Swapping side chains on a minibinder for a DUF2000 protein

The target, a DUF2000 domain-containing protein from Spirochaetota: MKAAIIVDTALPLGLIANSAAVLGASLGALHPEIIGEDLADLSGRRHAGITGLPIPILGADKERLRKLVDSAEHDDDIDFIAFNDVAQRCKSYKEYSELLATVPSDTLRYLALLVVGKKQAVNRLTGSLPLAK

The starting binder, 78 residues long: GYTVRFRRNQKGRLEAVVVLRRDPNARRPAVVVRIKRGRIVEVALNPSRRGDLEELERRARRIAREVIRELRELERRQ

Computed backbone of the complex, before any changes:
């Protein structure tokens, strides 16, 4: 299993970071098995488990992101979650649910995309993308 | 303890996930079984010092087979 998060590199750093964090939370719920054990360091201090699955943050522009969402939707070996501009603007999930119901899909701007699935499938989708800068 | 979650994926197909934990407060599942297209497509295993993983996997797979049977029954009634 492999995961990647693709972000729109034209966004401000704080929005890139928030988009990745939002999708990381969704990944943890979708795949709770990725969380490792709690660990102790040499001094005996305990550290809460974090993901044992690498989550590279890759860069794309907004047109490439839309194509990636479309490709992920048609791949049975990929689960995906997209973070869109409507979600980003809303102050609550209630507001998001009401506003999103009025928005045609082709007018959405995707800010980031999580893909997770079989290694080959994720690599086919993301293999040409650079790490985000 | 265990949980079973059902959802429809982006294509409208029913999927299920069986999550088995060693205790209800555990953050890490011991076994996760994913069911897509009427079959088991993934089994994730998290070992522990207890050496109980084979037993937990057998239990999780038994639950998953029952879930598959229920999903097939639901599809026949539609």
């Amino acid at each position: 299993m492999k995961a990647a998060i693709i972000v729109d590199t034209a966004l401000p750093l704080g929005l890139i970071a928030n988009s990745a964090a939002v999708l990381g939370a969704s990944l943890g719920a979708l795949h709770p098995e990725i969380i490792g054990e709690d660990l102790a360091d040499l001094s005996g201090r305990r550290h809460a488990g974090i993901t044992g699955l690498p989550i590279p943050i890759l860069g794309a522009d907004k047109e490439r992101l839309r194509k990636l969402v479309d490709s992920a939707e048609h791949d049975d070996d990929i689960d995906f979650i997209a973070f869109n501009d409507v979600a980003q603007r809303c102050k609550s999930y209630k507001e998001y649910s009401e506003l999103l119901a009025t928005v045609p899909s082709d007018t959405l701007r995707y800010l980031a995309l999580l893909v997770v699935g079989k290694k080959q499938a994720v690599n086919r989708l993301t293999g040409s993308l650079p790490l985000a800068k | 303890g265990y949980t079973v979650r059902f959802r429809r994926n982006q294509k409208g197909r029913l999927e299920a996930v069986v999550v088995l934990r060693r205790d209800p407060n555990a953050r890490r599942p011991a076994v996760v079984v994913r069911i897509k297209r009427g079959r088991i497509v993934e089994v994730a295993l998290n070992p522990s010092r207890r050496g109980d993983l084979e037993e937990l996997e057998r239990r999780a797979r038994r639950i998953a087979r029952e879930v598959i049977r229920e999903l097939r029954e639901l599809e026949r009634r539609q």

The site includes a stretch of the target from L30 to D38, part helix and part loop, and a second from A72 to F80. Both are rich in acidic residues. The binder meets them with strands and loops, forming salt bridges from R34 to target E33, R28 to E37, R27 to D38, K11 and R13 to D76, and R7 and K36 to D79.

All structures and binding effects here are a model's predictions, presumably sensible but not measured. Each round changes the best design so far, called the baseline, and is compared with it.

1. What does R28Y/R34Y/R50K do? Computed binding goes down. In the baseline, the binder's loop residue R28 lies along target I35, G36 and E37, while strand residue R34 hydrogen-bonds to target H31 and the L30 backbone. R50 has no regular partner. Tyrosine cannot keep the salt bridges that R28 and R34 make, which may matter, but the variant has no reliable placement on the target from which to read new contacts.

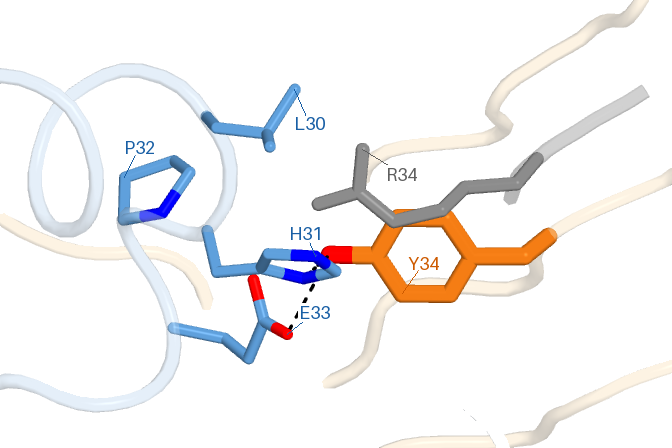
The binder's R34Y swap beside target L30, H31, P32 and E33, with the old side chain in gray, the new one in orange and target residues in blue. The close-ups each come from a single predicted structure, whose polar contacts are dashed; the text goes by what most predictions agree on, which may be fewer bonds.

2. How does R13K/R34Y fare? Predicted affinity is far lower, and the model cannot position the binder with confidence. Both swaps alter strand residues that pair with target acids, R13 with D76 and R34 with E33. Lysine keeps the charge but is shorter than arginine and offers fewer hydrogen bonds. Either swap could be responsible, and the starting design remains the baseline.

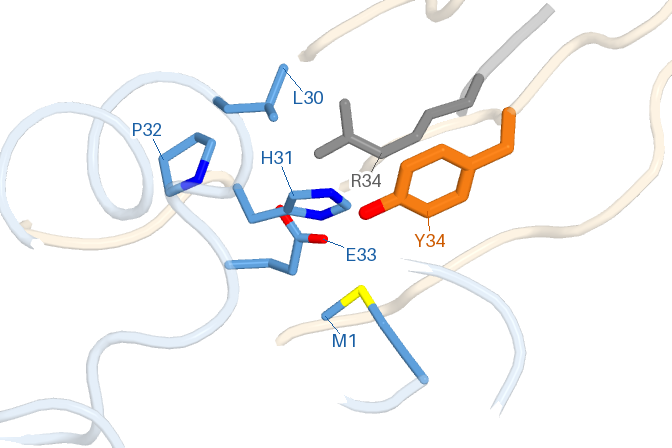
R34Y near target M1 and L30 to E33, with the variant laid onto the earlier design's pose.

3. What about R28Y/R34Y/L45P? This combination is predicted to boost binding and becomes the baseline. The binder shifts on the target. Y28 rests against target I35 and G36, without the old salt bridge to E37. Y34 lies against target H31 and E33 and hydrogen-bonds to both, a good use of a flat ring tipped with a hydroxyl. P45, on a strand where leucine had no lasting contact, just grazes target E33.

Next to it, binder N46 gains a hydrogen bond to the target's I35 backbone, and P47 settles against target I34 and G36. Binder R27 loses a hydrogen bond to the target's G49 backbone, while E42 is no longer close to the like charge of target E33. The same tyrosines appear in round 1, so the difference lies in adding L45P, leaving out R50K, or both. Proline may shape the backbone so that the following loop meets the target.

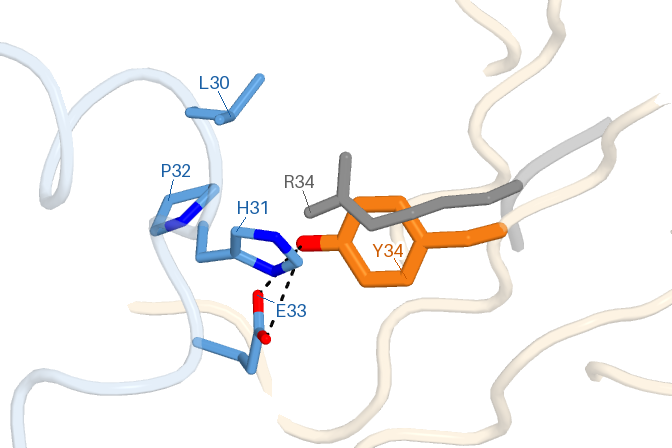
R34Y with target L30, H31, P32 and E33.

4. Does E57K/E66A/V67A make a difference? Predicted affinity is essentially unchanged, so the baseline stays. All three positions are in the binder's helix and make no sustained contact with the target before or after. Elsewhere, binder R50 stops resting against target E37. Making the binder more positive at these remote positions brings no evident benefit, even against an acidic site.

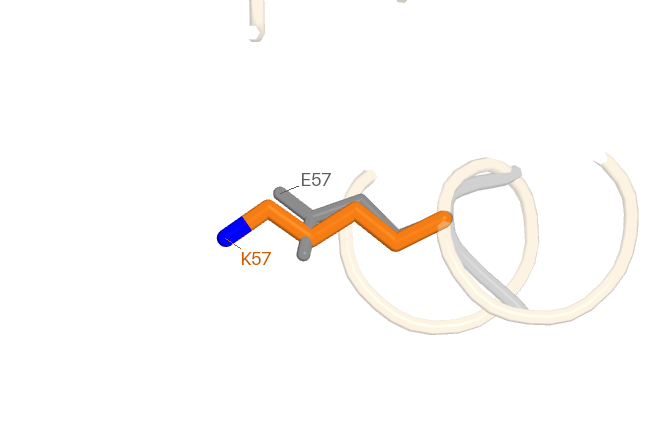
E57K on the binder, with no target residue close enough to draw.

5. What happens with R27P/Y28R? Computed binding drops sharply, leaving no trustworthy picture of the complex. Proline removes the charge that binder R27 offers target D38 and restricts the loop's backbone. Arginine returns to position 28, replacing the ring that covers target I35 and G36. The starting design docks with R28, so the proline or the changed surroundings may be the difficulty.

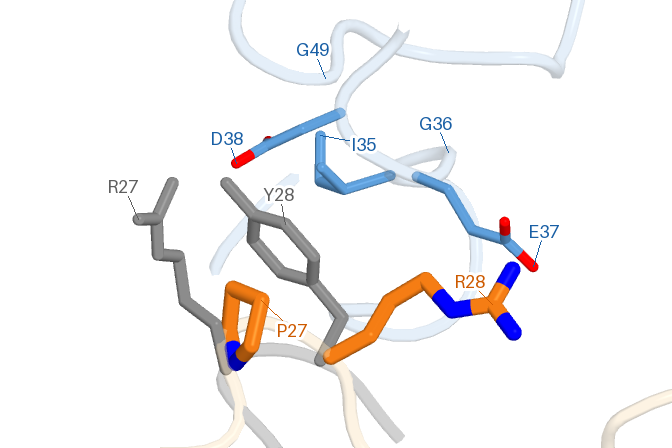
Y28R and R27P near target I35 to D38 and G49.

6. How about R27I/A44P/N46Y? These swaps are predicted to diminish binding greatly, and the binder's placement becomes uncertain. Isoleucine cannot form R27's salt bridge to target D38. Binder A44 sits against target E33, and a proline there may distort its strand. Binder N46 hydrogen-bonds to the target backbone at E33 and I35, a job for which a compact amide seems better suited than a bulky ring.

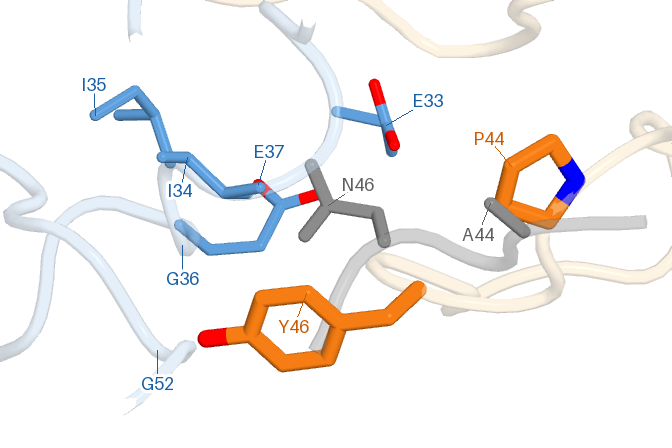
N46Y and A44P alongside target E33 to E37 and G52.

7. And R27I/S48Q? Predicted affinity is again much lower, with no dependable docking. Besides giving up the pairing with target D38, this variant lengthens the binder's loop residue S48, which nestles against target E37 and hydrogen-bonds to its backbone. Glutamine is also polar, but may be too long for such a close approach. Its effect cannot be separated from that of R27I.

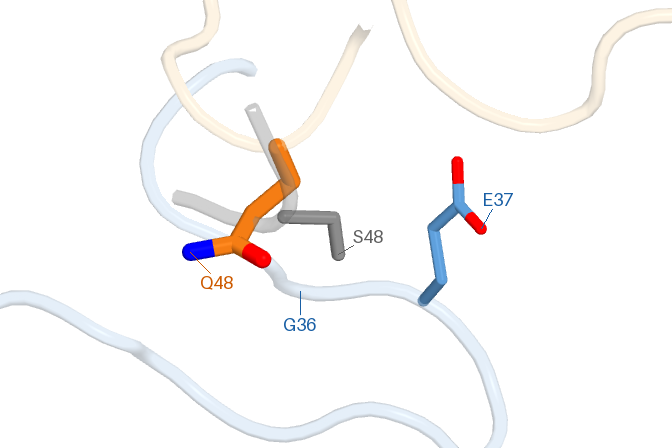
S48Q next to target G36 and E37.

8. Where does R27E/Y34F lead? Computed binding goes down, though the complex can still be read. Binder E27 puts a negative charge near target D38, turning an attraction into a likely repulsion. F34 still lies against target H31 and E33 but, lacking a hydroxyl, hydrogen-bonds to neither. Binder Y28 picks up packing and a hydrogen bond with target D38, apparently too little to compensate.

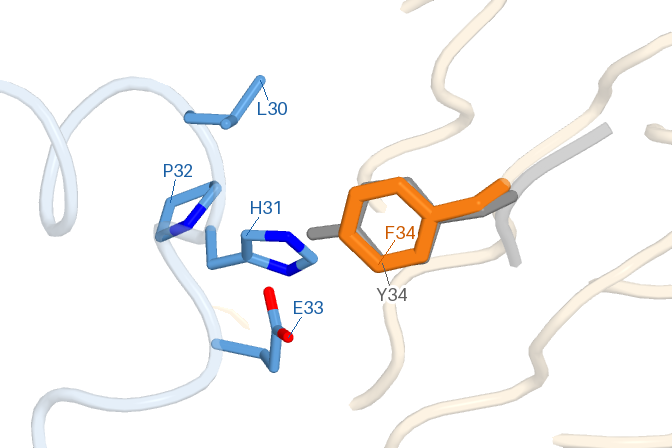
Y34F beside target L30 to E33.

9. What comes of Y34L/P47L? Predicted affinity falls a long way, and no convincing arrangement emerges. Leucine at binder position 34 has neither the ring nor the hydroxyl that engage target H31 and E33. Binder P47 fits against target I34, I35, G36 and G52. Glycines allow a close approach to the backbone, which plausibly suits a compact, rigid proline better than leucine.

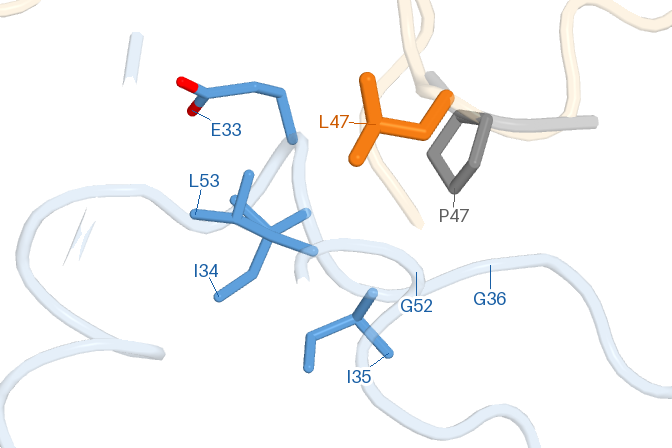
P47L with target E33 to G36, G52 and L53.

10. What is the effect of R27D/P45K/S48A? The trio is predicted to diminish binding severely, and the model no longer settles on a placement. Aspartate reverses the charge that faces target D38, and alanine removes the hydroxyl from the serine beside target E37. Binder P45 has only a glancing contact with target E33, so any cost of lysine there may come from loosening the backbone.

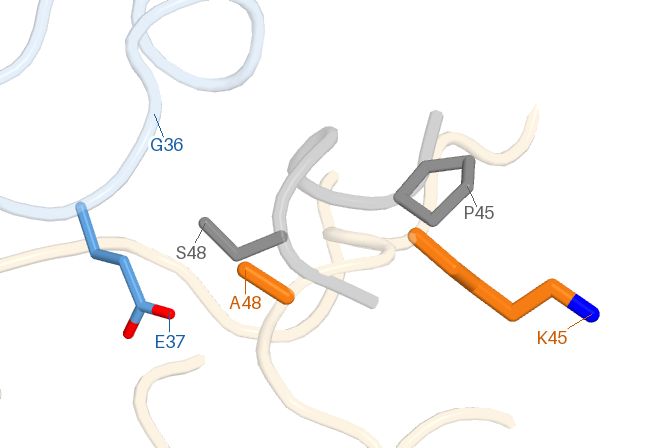
S48A and P45K near target G36 and E37.

11. How does V19E/R50K/L53V compare? Computed binding goes up, and this is the new baseline. On a binder strand, E19 brushes target P32, where valine had no regular contact. K50 gives up the packing and salt bridge that R50 had with target E37, and helix position 53 has no lasting target contact with either side chain. Binder P47 also loses touch with target G36. These contacts do not explain the gain, and no single swap can be credited.

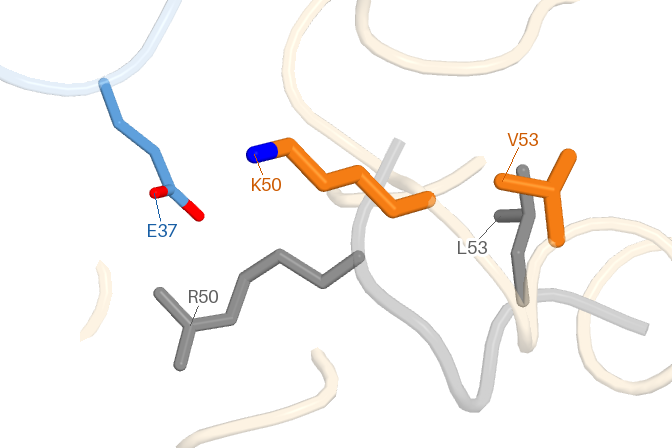
R50K and L53V with target E37.

12. What follows from R37I/A44V/P47V? Predicted affinity is far lower, and where the binder sits is unclear. Its loop residue R37 forms a salt bridge with target D77 and a hydrogen bond to the D76 backbone, and an isoleucine side chain can do neither. The valines put branched side chains where A44 meets target E33 and P47 meets target I34 and G52, possibly crowding a snug fit.

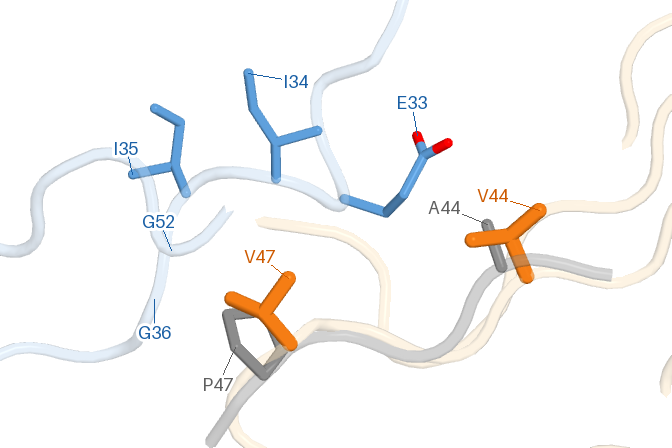
P47V and A44V against target E33 to G36 and G52.

13. What does E19P/R27M bring? It is predicted to diminish binding. Methionine is long and flexible like arginine but uncharged, and the salt bridge to target D38 disappears with nothing in its place. P19 loses the light touch on target P32 and may disturb the binder's strand. Binder P29 gains contact with target E33, but the variant is still set aside.

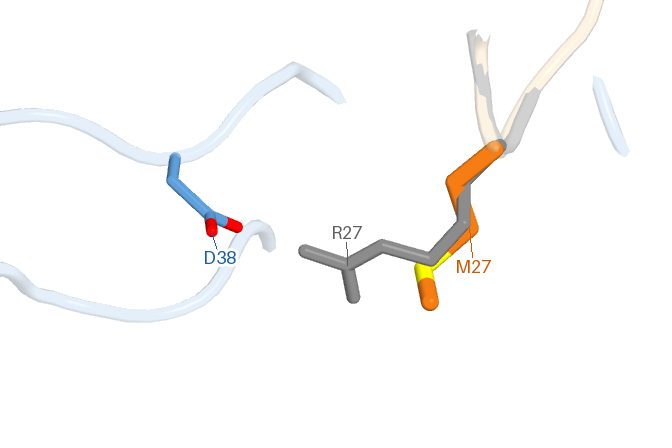
R27M near target D38.

14. Does E66A/I68A matter? Computed binding goes down. Neither of these binder helix positions holds a contact with the target before or after, and the only interface change is P29 meeting target E33. Trimming the side chains might affect how the helix supports the fold, but the contacts offer no explanation.

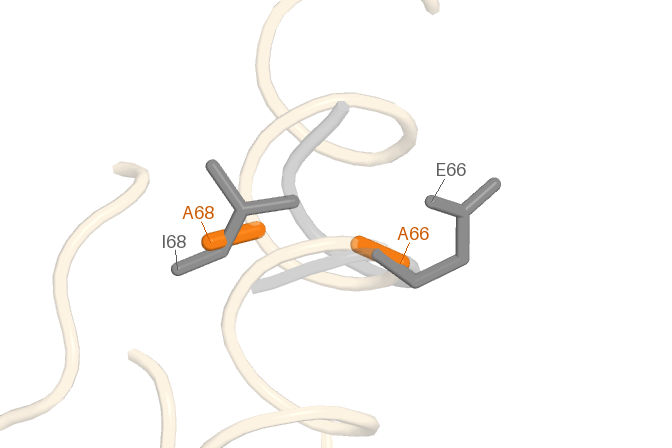
E66A and I68A on the binder, with no target residue within drawing range.

15. What about K11L/E15A/A44S? Predicted affinity is lower. In the binder's loop, K11 has a salt bridge with target D76 and a hydrogen bond to the E73 backbone, whereas leucine merely leans on D76. The other changes look helpful: A15 removes a negative charge near target D79, and S44 adds a hydrogen bond to target E33 while staying against it. Binder P29 also reaches target E33, and R37 pairs with target D76 but comes near the like charge of target K118. Losing the lysine is a plausible cause, though it is not tested alone.

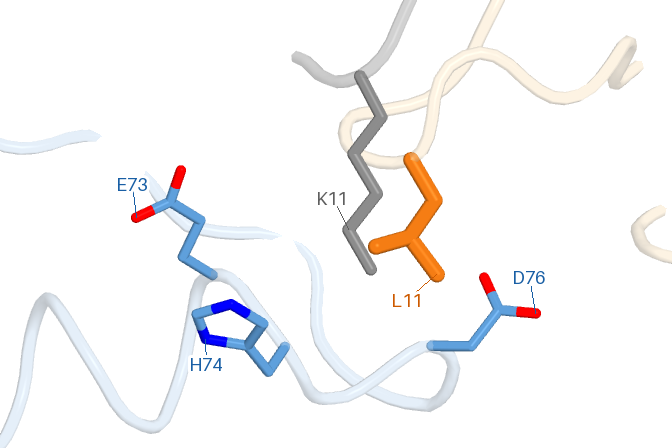
K11L beside target E73, H74 and D76.

16. How does R7I/Q10F do? Computed binding falls. The binder's strand residue R7 now hydrogen-bonds to the target's L30 backbone, and isoleucine loses that link. F10 lies against target F80, as the loop's glutamine already does. Binder P29 meets target E33, and E15 is no longer close to target D79. Whatever the pairing of aromatic rings offers, it does not appear to offset the loss of the arginine.

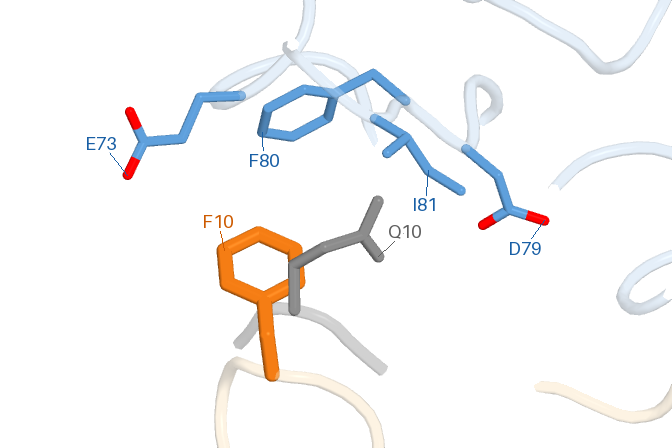
Q10F with target E73, D79, F80 and I81.

17. What does I68A/E75L do? The pair is predicted to boost binding and is carried forward. Both positions are in the binder's helix, with no persistent target contact in either form. Binder P29 gains contact with target E33, but it does so in rounds 13 to 16 too, so that hardly explains the result. Round 14 also contains I68A, which points to adding E75L or keeping E66 as the difference, perhaps acting through the helix.

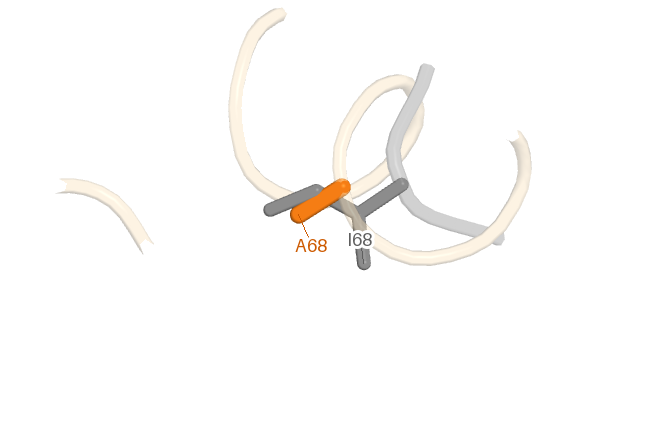
I68A on the binder, with no target residue near enough to show.

The best design overall comes from round 17. It carries V19E/R28Y/R34Y/L45P/R50K/L53V/I68A/E75L, its interface is modelled with confidence, and its predicted affinity is far higher than the starting design's.

Its sequence: GYTVRFRRNQKGRLEAVVELRRDPNARYPAVVVYIKRGRIVEVAPNPSRKGDVEELERRARRIAREVARELRELLRRQ

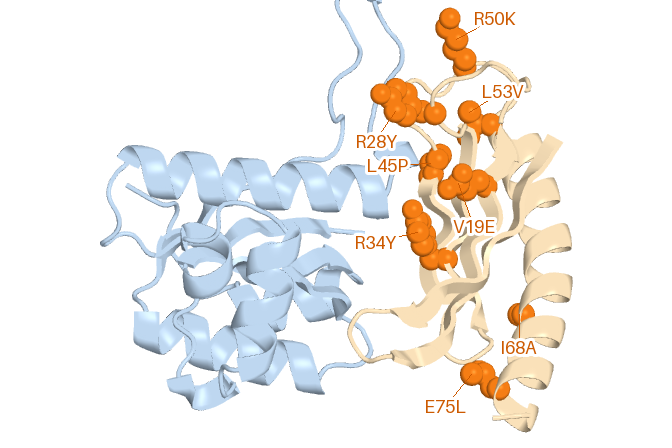
The whole final complex, with the target in pale blue, the binder in pale orange and side chains that differ from the start as orange spheres.

So what does this target want? The predictions favor positive side chains placed directly opposite its acids. In the final model, binder R27 pairs with target D38, R13 with D76, R37 with D77, K36 with D79, and R22 and K50 with E37, although the K50 contact varies between models. Binder K11 hydrogen-bonds to the target backbone at E73 and D75. Every variant that replaces R27 has lower computed binding, though each carries other swaps as well.

Along target L30 to E37, the predictions favor a close fit with hydrogen bonds. Once binder P45 is in place, that means tyrosine at 34 for target H31 and E33, and tyrosine at 28 against target I35. It also means a small residue at 44, a compact proline at 47 against target I34 and G52, and short polar side chains at 46 and 48 to reach the target's backbone.

The predictions argue against an acid facing target D38, extra bulk at binder positions 44 and 46 to 48, and hydrophobic replacements for binder R7, K11 or R37. Because the swaps come in groups, these preferences are inferences, and changes in the binder's helix can move predicted affinity either way without touching the target.